# Reading a Binder Interface on an M15 Family Metallopeptidase, One Replacement at a Time

The target is an M15 family metallopeptidase from Bacillales, and the sequence shown may be only one domain of it. Enzymes of this family cut peptide bonds, often in the bacterial cell wall.

Target sequence: SFIRLAHSCLDLEVRLTSGYRSAKEQNAVYAQGRSEPGRVVTNAKAGQSYHNYGLAVDFVIIHNNKADYDLNTDRNRNDIPDWQELGELGKALGFEWGGDWNSFPDYPHLQMDFGLSIRQLVAGKRPDEEETAPLADALKPLLD

The site has two helical stretches, one around L5 to L10 and one around E88 to L93, plus a loop holding D79 and I80. It mixes greasy patches (L5, L10, L89, A92, L93) with acidic residues (D79, E85, E88).

The binder is a helical miniprotein of 86 residues.

Starting binder sequence: MSLKEIAKELVEKYKDDEKKFLKVLKKALKKYIKKLKKKGGSTKGLTKKEVERLALKIAVYFVKAGASEKLFKAAFKEVKKVAKEL

Computed backbone of the complex, before any changes:
Amino acid sequence: SFIRLAHSCLDLEVRLTSGYRSAKEQNAVYAQGRSEPGRVVTNAKAGQSYHNYGLAVDFVIIHNNKADYDLNTDRNRNDIPDWQELGELGKALGFEWGGDWNSFPDYPHLQMDFGLSIRQLVAGKRPDEEETAPLADALKPLLD
Amino acid sequence: MSLKEIAKELVEKYKDDEKKFLKVLKKALKKYIKKLKKKGGSTKGLTKKEVERLALKIAVYFVKAGASEKLFKAAFKEVKKVAKEL
């Protein structure tokens, strides 16, 4: 749904770049910029990333068959940067978007935790429907 | 009823009459957006980001309910149109 809605509603081409990562893969990514050369790309060790549980996916905007990492681009000319709009789309689908993170923003990252931490999900919490209740009430009369 | 369940029933009810669906959706959205402006305590109305969030939320729920591309795209555009008119 993410890619389809991005194209149909936002006129943006999007590609998914990574999803599930094993504990071994997570440790390899964590080593970059620490025990291995390169830039630091994650602060999560094995088991500390939603990718390790299949609950996260990364995406990228594609323009002219190339990845477009410019955070300020507004190709659909709606006065909202394209990356910000995709973050909002992800959140509307129930994802948490890494672009909202304060200390280590990760604009390509979406997690399928429904706004809940791993700790909260283990404790039995489910996505809160309160935010949708007023919209549900507005649409309910259309069923009469 | 949850928004998921309402969206499912709306898609089924109006699957063969997109024109009527958009007409009644427009009326409901005007009422809803007017109510939101009143609760916000501001004469400014919804921000562009708030309008985008609402439009995306509606499109997402109709996609999940099995709406055709034509229908959920039209619903997305209708939210933006209604917000601009108000």

Its helices 3 and 4 face the target. On helix 3, K48 pairs with target D79, K49 and R53 pair with target E88, E52 lies near I80 and E85, L56 packs against L10, E88 and L89, V60 meets A92 and L93, and V63 meets L5. On helix 4, E69 hydrogen-bonds to S8, F72 covers L5, S8 and C9, and F76 rests on C9.

Nothing here was measured: the complexes are predicted structures, and binding is judged from how good their interfaces look. Each step is compared with the reference, meaning the best design so far.

## Step 1: E to Y at position 69, F to W at position 76

What happens to binding of the target when the binder carries E to Y at position 69 and F to W at position 76?

Prediction: Binding probably deteriorates, and the reference stays as it was. In the reference, E69 hydrogen-bonds to target S8 and F76 packs against target C9. The variant's modelled pose is too uncertain to say what replaces those contacts. Both new side chains are larger than the old ones, so crowding may be the trouble, though the two effects can't be separated.

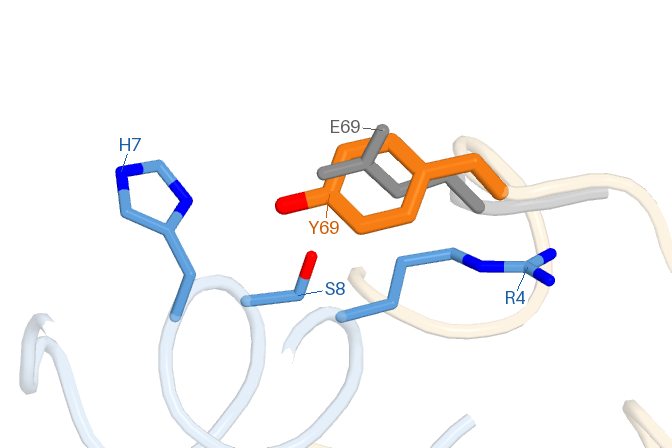
Close-up of E to Y at position 69, with the old side chain in gray, the new one in orange and target residues R4, H7 and S8 in blue. Each close-up shows one of several predicted models, with close polar atoms joined by dashes; the text counts only contacts that most of the models share.

## Step 2: A to E at position 59, F to N at position 72

Is binding gained or reduced with A to E at position 59 and F to N at position 72?

Prediction: Probably reduced, so neither replacement is kept. A59 only grazes target L5 and C9, while F72 covers L5, S8 and C9. No trustworthy contacts can be read for the variant. Both positions trade a nonpolar side chain for a polar one beside L5, which is likely to be unfavorable there.

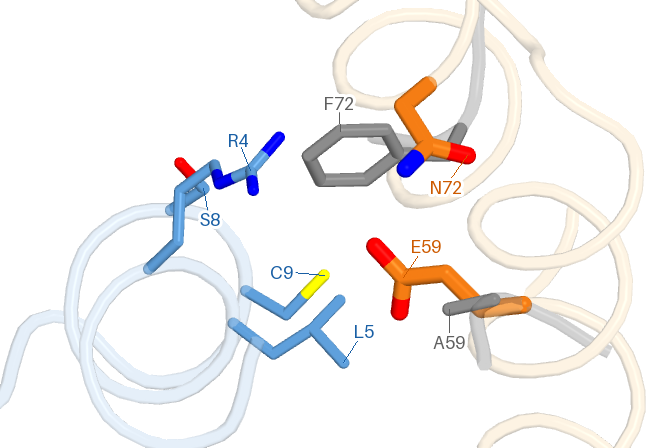
Close-up of F to N at position 72 and A to E at position 59, with target residues R4, L5, S8 and C9.

## Step 3: K to E at position 13, Y to F at position 61

Does the variant with K to E at position 13 and Y to F at position 61 bind the target less well than the reference?

Prediction: No, probably about as well, and the reference is unchanged. K13, on helix 1, and Y61, on helix 3, have no lasting contact with the target before or after. The only listed difference is at E52, which no longer packs against target E85. Replacements away from the interface plausibly have little direct effect on it.

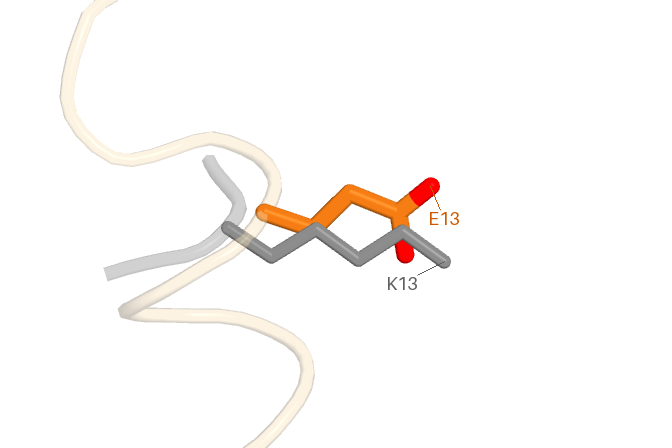
Close-up of K to E at position 13, where no target residue is close enough to be drawn.

## Step 4: V to N at position 24, V to I at position 60

Could I trouble you to assess whether V to N at position 24 with V to I at position 60 turns this binder into a better or a worse binder?

Prediction: Probably a worse binder; the reference keeps V at both positions. V24, on helix 2, doesn't touch the target, while V60, on helix 3, packs against target A92 and L93. The variant's pose is not dependable enough to compare contacts. Isoleucine is also nonpolar but larger, so a tight fit at position 60 is one possible reason; the change at position 24 could equally be responsible.

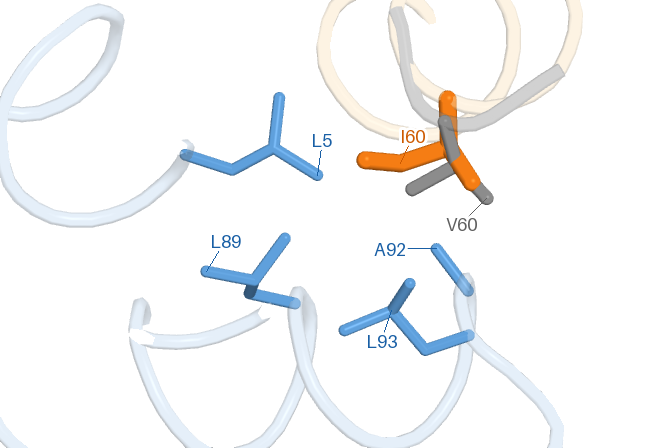
Close-up of V to I at position 60, with target residues L5, L89, A92 and L93.

## Step 5: L to Y at position 56, I to Q at position 58, F to L at position 72

What happens to binding of the target when the binder carries L to Y at position 56, I to Q at position 58 and F to L at position 72?

Prediction: Binding probably deteriorates, and all three are dropped. L56 packs against target L10, E88 and L89, and F72 against L5, S8 and C9; I58 has no steady contact. What the new side chains do is unclear from the model. Leucine stays greasy at position 72 but lacks the aromatic ring, which may cost contact area. The result still belongs to the trio.

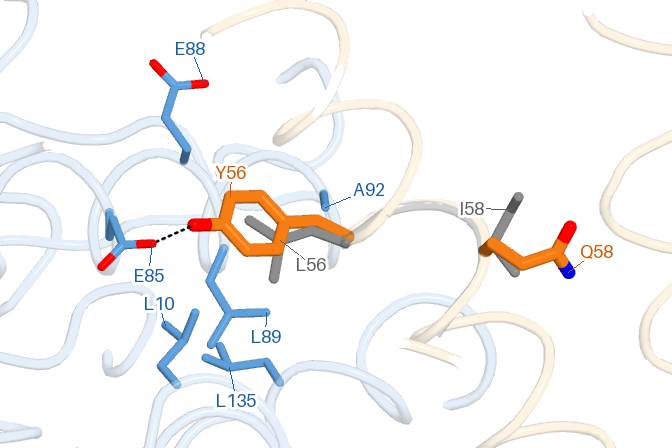
Close-up of L to Y at position 56 and I to Q at position 58, with target residues L10, E85, E88, L89, A92 and L135.

## Step 6: L to I at position 56, F to Y at position 76

Is binding gained or reduced with L to I at position 56 and F to Y at position 76?

Prediction: Probably reduced, and the reference is kept. L56 sits on target L10, E88 and L89, and F76 on C9. Both replacements are gentle: isoleucine is as greasy as leucine, and tyrosine keeps the ring of phenylalanine. With no reliable pose for the variant, the contacts don't explain the result.

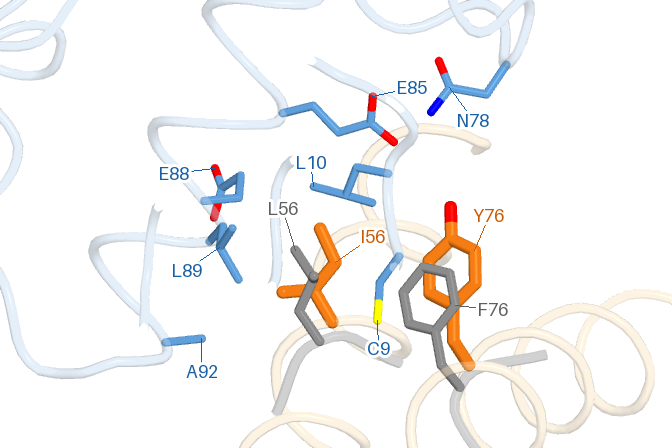
Close-up of L to I at position 56 and F to Y at position 76, with target residues C9, L10, N78, E85, E88, L89 and A92.

## Step 7: L to F at position 10, L to A at position 56, Y to S at position 61

Does the variant with L to F at position 10, L to A at position 56 and Y to S at position 61 bind the target less well than the reference?

Prediction: Yes, probably less well, so none is carried forward. Binder L10, on helix 1, and Y61 don't touch the target; L56 does, through target L10, E88 and L89. The variant's contacts can't be read with confidence. Alanine is much smaller than leucine and may leave that patch poorly filled, though the other two replacements may contribute.

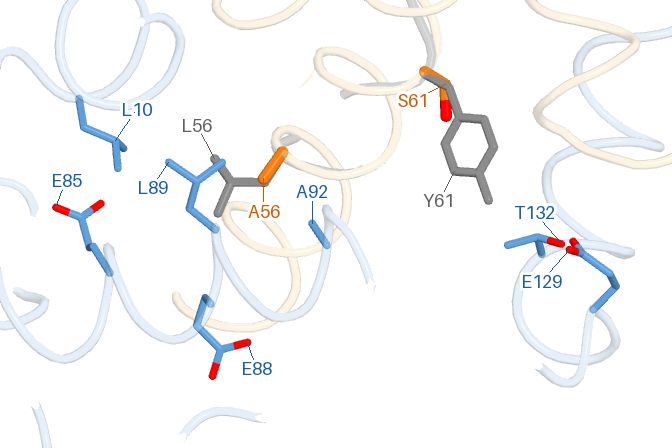
Close-up of L to A at position 56 and Y to S at position 61, with target residues L10, E85, E88, L89, A92, E129 and T132.

## Step 8: A to I at position 28, V to Q at position 63

Could I trouble you to assess whether A to I at position 28 with V to Q at position 63 turns this binder into a better or a worse binder?

Prediction: Probably a better binder, and both replacements enter the reference. Position 28, on helix 2, is clear of the target before and after. At position 63, V packs against target L5, whereas Q only brushes S1. Elsewhere, E52 gains a hydrogen bond to target N78 and K73 now packs against S8. A polar side chain may suit the spot near S1, but the share of each replacement is unknown.

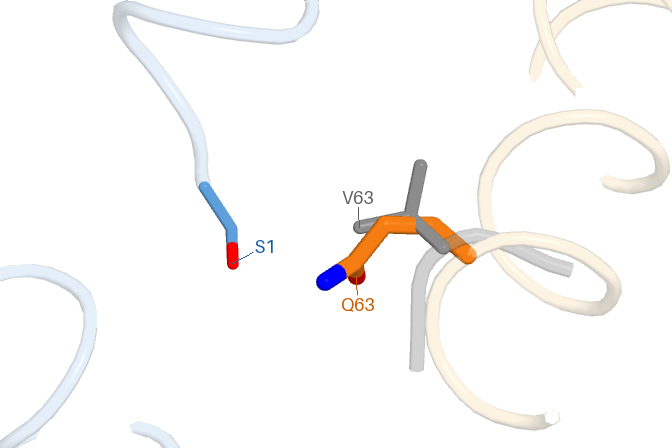
Close-up of V to Q at position 63, with target residue S1.

## Step 9: R to K at position 53, F to Y at position 72

What happens to binding of the target when the binder carries R to K at position 53 and F to Y at position 72?

Prediction: Binding probably stays level, and the reference keeps R53 and F72. R53 has a salt bridge to target E88 but lies near the like-charged K91; K53 packs against E88 instead. Y72 still covers L5 and C9 but loses S8. Q63 now packs against L5, while the hydrogen bonds from E52 to N78 and from E69 to S8 disappear. Positive charge at 53 and a ring at 72 both persist, which may be why little changes.

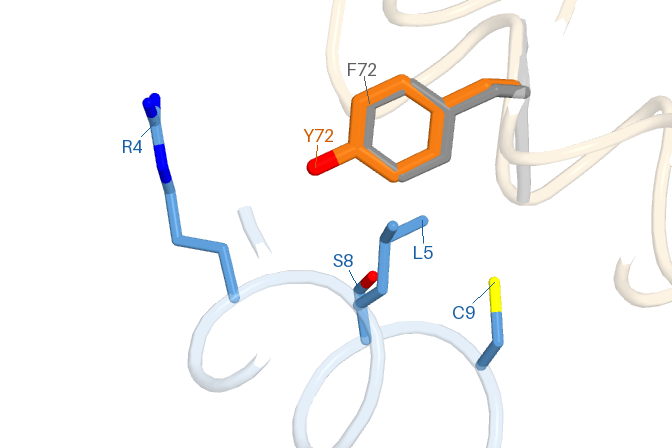
Close-up of F to Y at position 72, with target residues R4, L5, S8 and C9.

## Step 10: K to Y at position 49, F to M at position 76

Is binding gained or reduced with K to Y at position 49 and F to M at position 76?

Prediction: Probably reduced, and by a wide margin; the reference stands. There, K49 packs against target Q84 and pairs with E88, while F76 packs against C9 and L10. The variant gives no pose worth interpreting. Y gives up the positive charge facing E88, and M gives up an aromatic ring. Either loss might matter, and this step can't tell them apart.

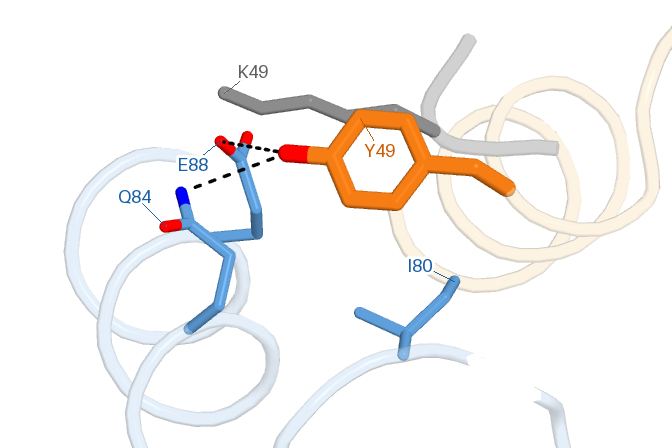
Close-up of K to Y at position 49, with target residues I80, Q84 and E88.

## Step 11: K to E at position 48, R to S at position 53, E to P at position 69

Does the variant with K to E at position 48, R to S at position 53 and E to P at position 69 bind the target less well than the reference?

Prediction: Yes, probably far less well, and nothing is kept. In the reference, K48 pairs with target D79, R53 pairs with E88, and E69 pairs with R4 and hydrogen-bonds to S8. The variant's pose is unreliable, but the charges are clear: every one of these salt bridges loses its binder partner, and E48 would put negative charge near negative D79. That is a likely cause, shared among the three.

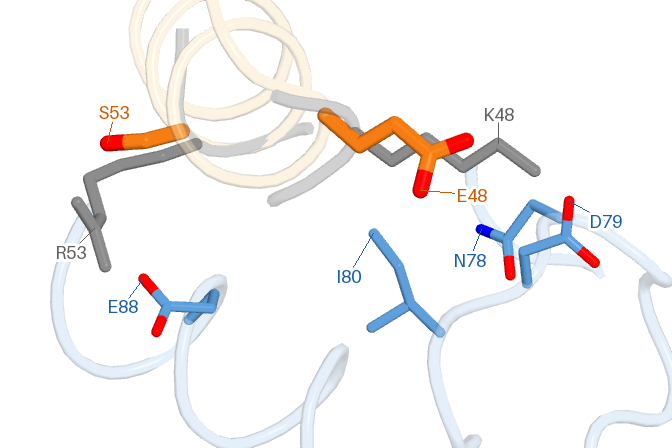
Close-up of K to E at position 48 and R to S at position 53, with target residues N78, D79, I80 and E88.

## Step 12: K to Y at position 49, E to M at position 52, R to K at position 53

Could I trouble you to assess whether K to Y at position 49, E to M at position 52 and R to K at position 53 turn this binder into a better or a worse binder?

Prediction: Probably a better binder, and all three join the reference. Y49 packs against target I80, Q84 and E88 and hydrogen-bonds to the last two, replacing K49's salt bridge to E88. M52 gives up E52's hydrogen bond to N78 but packs against I80, E85 and E88. K53 packs against E88. Removing E52's negative charge from beside E85 probably helps, though no replacement is tested alone. Y49 also appeared in step 10, so its effect seems to depend on its companions.

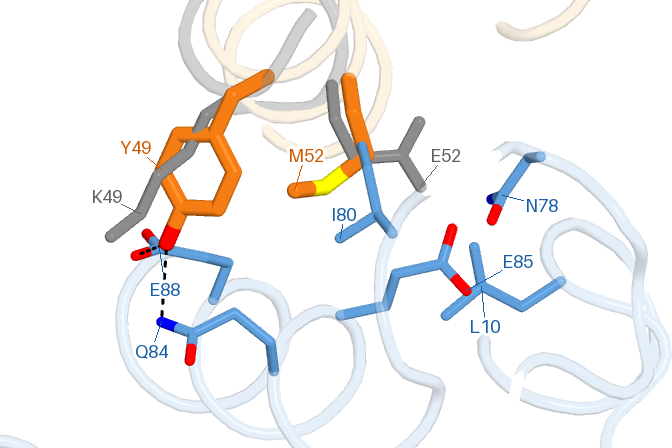
Close-up of E to M at position 52 and K to Y at position 49, with target residues L10, N78, I80, Q84, E85 and E88.

## Step 13: G to P at position 45, Q to S at position 63

What happens to binding of the target when the binder carries G to P at position 45 and Q to S at position 63?

Prediction: Binding probably improves, and the reference takes both. Position 45 lies in a loop that doesn't touch the target, and position 63 only skims S1 and L5, with Q and S alike. The contacts therefore don't explain the gain. Proline is more rigid than glycine, so a steadier loop is one possibility.

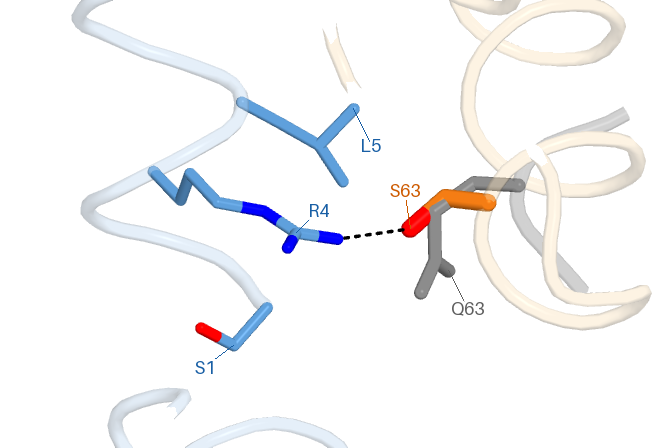
Close-up of Q to S at position 63, with target residues S1, R4 and L5.

## Step 14: E to K at position 12, L to I at position 56

Is binding gained or reduced with E to K at position 12 and L to I at position 56?

Prediction: Probably neither; it's about unchanged, and the reference keeps E12 and L56. Position 12, on helix 1, has no target contact either way. At position 56, I packs against the same target residues as L: L10, E88 and L89. The two side chains are similar in size and greasiness, which fits the level result.

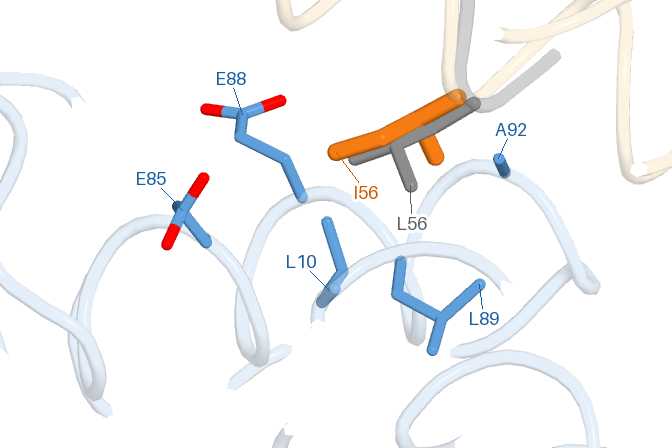
Close-up of L to I at position 56, with target residues L10, E85, E88, L89 and A92.

## Step 15: A to Q at position 55, F to Y at position 76

Does the variant with A to Q at position 55 and F to Y at position 76 bind the target less well than the reference?

Prediction: No, it probably binds better, and both replacements are adopted. Position 55 stays free of target contact. F76 packs against target C9 and L10; Y76 keeps C9, loses L10, and hydrogen-bonds through its side chain to the backbone of C9. That added polar contact may help, though Q55 came along too. The same change at position 76 was in step 6, with a different partner and an earlier reference.

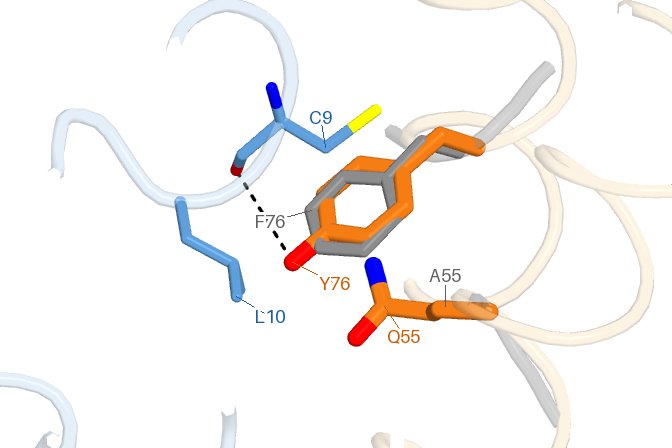
Close-up of F to Y at position 76 and A to Q at position 55, with target residues C9 and L10.

## Step 16: Y to N at position 49, F to L at position 72, Y to K at position 76

Could I trouble you to assess whether Y to N at position 49, F to L at position 72 and Y to K at position 76 turn this binder into a better or a worse binder?

Prediction: Probably a far worse binder, so the reference keeps Y49, F72 and Y76. N49 merely grazes target I80, losing Q84 and E88. L72 just brushes L5 and S8, where F72 also covered R4 and C9. K76 keeps the side-chain hydrogen bond to the backbone of C9 but not the packing. E69's hydrogen bond to S8 goes as well. Three aromatic rings vanish together, a plausible shared cause.

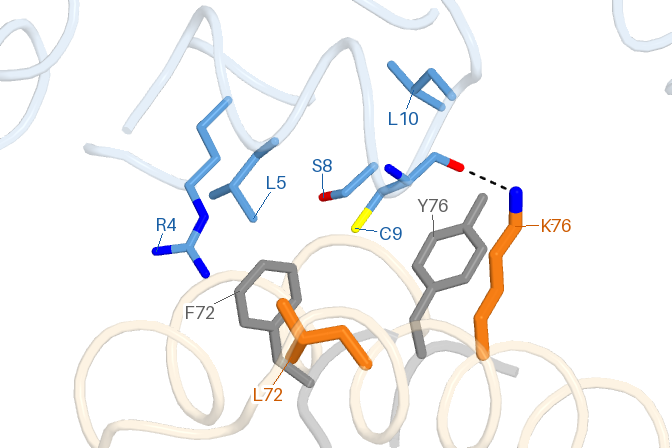
Close-up of F to L at position 72 and Y to K at position 76, with target residues R4, L5, S8, C9 and L10.

## The best design and what this target wants

The best design is the reference left after step 15, predicted to bind far better than the start. It carries I28, P45, Y49, M52, K53, Q55, S63 and Y76.

Final binder sequence: MSLKEIAKELVEKYKDDEKKFLKVLKKILKKYIKKLKKKGGSTKPLTKYEVMKLQLKIAVYFSKAGASEKLFKAAYKEVKKVAKEL

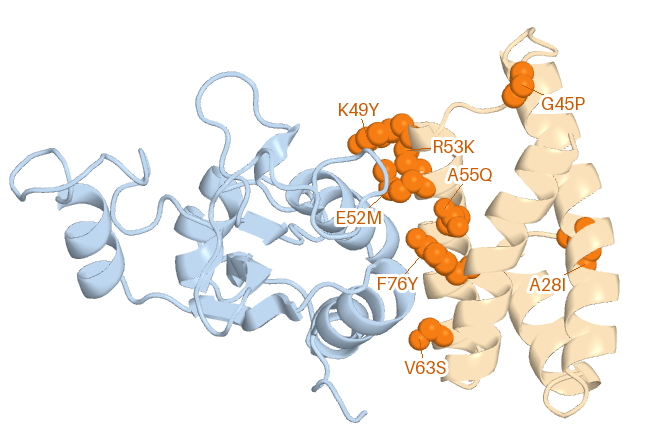
The whole final complex, with the target in pale blue, the binder in pale orange and the side chains that differ from the start as orange spheres.

On helix 3, the predictions favor a positive residue at 48 to face target D79, and at 53, where K works beside E88. Position 49 does well with Y against I80, Q84 and E88, at least alongside M52 and K53. Position 52 suits a greasy side chain better than a negative one near E85, again judged only within that trio. Position 56 wants a mid-sized greasy residue: L and I look interchangeable in step 14, while A and Y appear only in losing combinations. V60 covers A92 and L93, and its one replacement lost in company.

On helix 4, E69 pairs with R4 and hydrogen-bonds to S8; Y and P there both fall in losing sets. Position 72 wants an aromatic ring over L5 and C9: F and Y hold up, whereas N and L never appear in a winning set. Position 76 seems best as Y, which both packs against C9 and hydrogen-bonds to its backbone, though F also served earlier designs.

What to avoid, on these predictions, is negative charge facing D79 or E85, and the loss of rings at the helix 4 contacts. Small polar residues can be acceptable at the edge, as S63 suggests. Some gains came with changes that never touch the target, so contacts alone don't tell the whole story.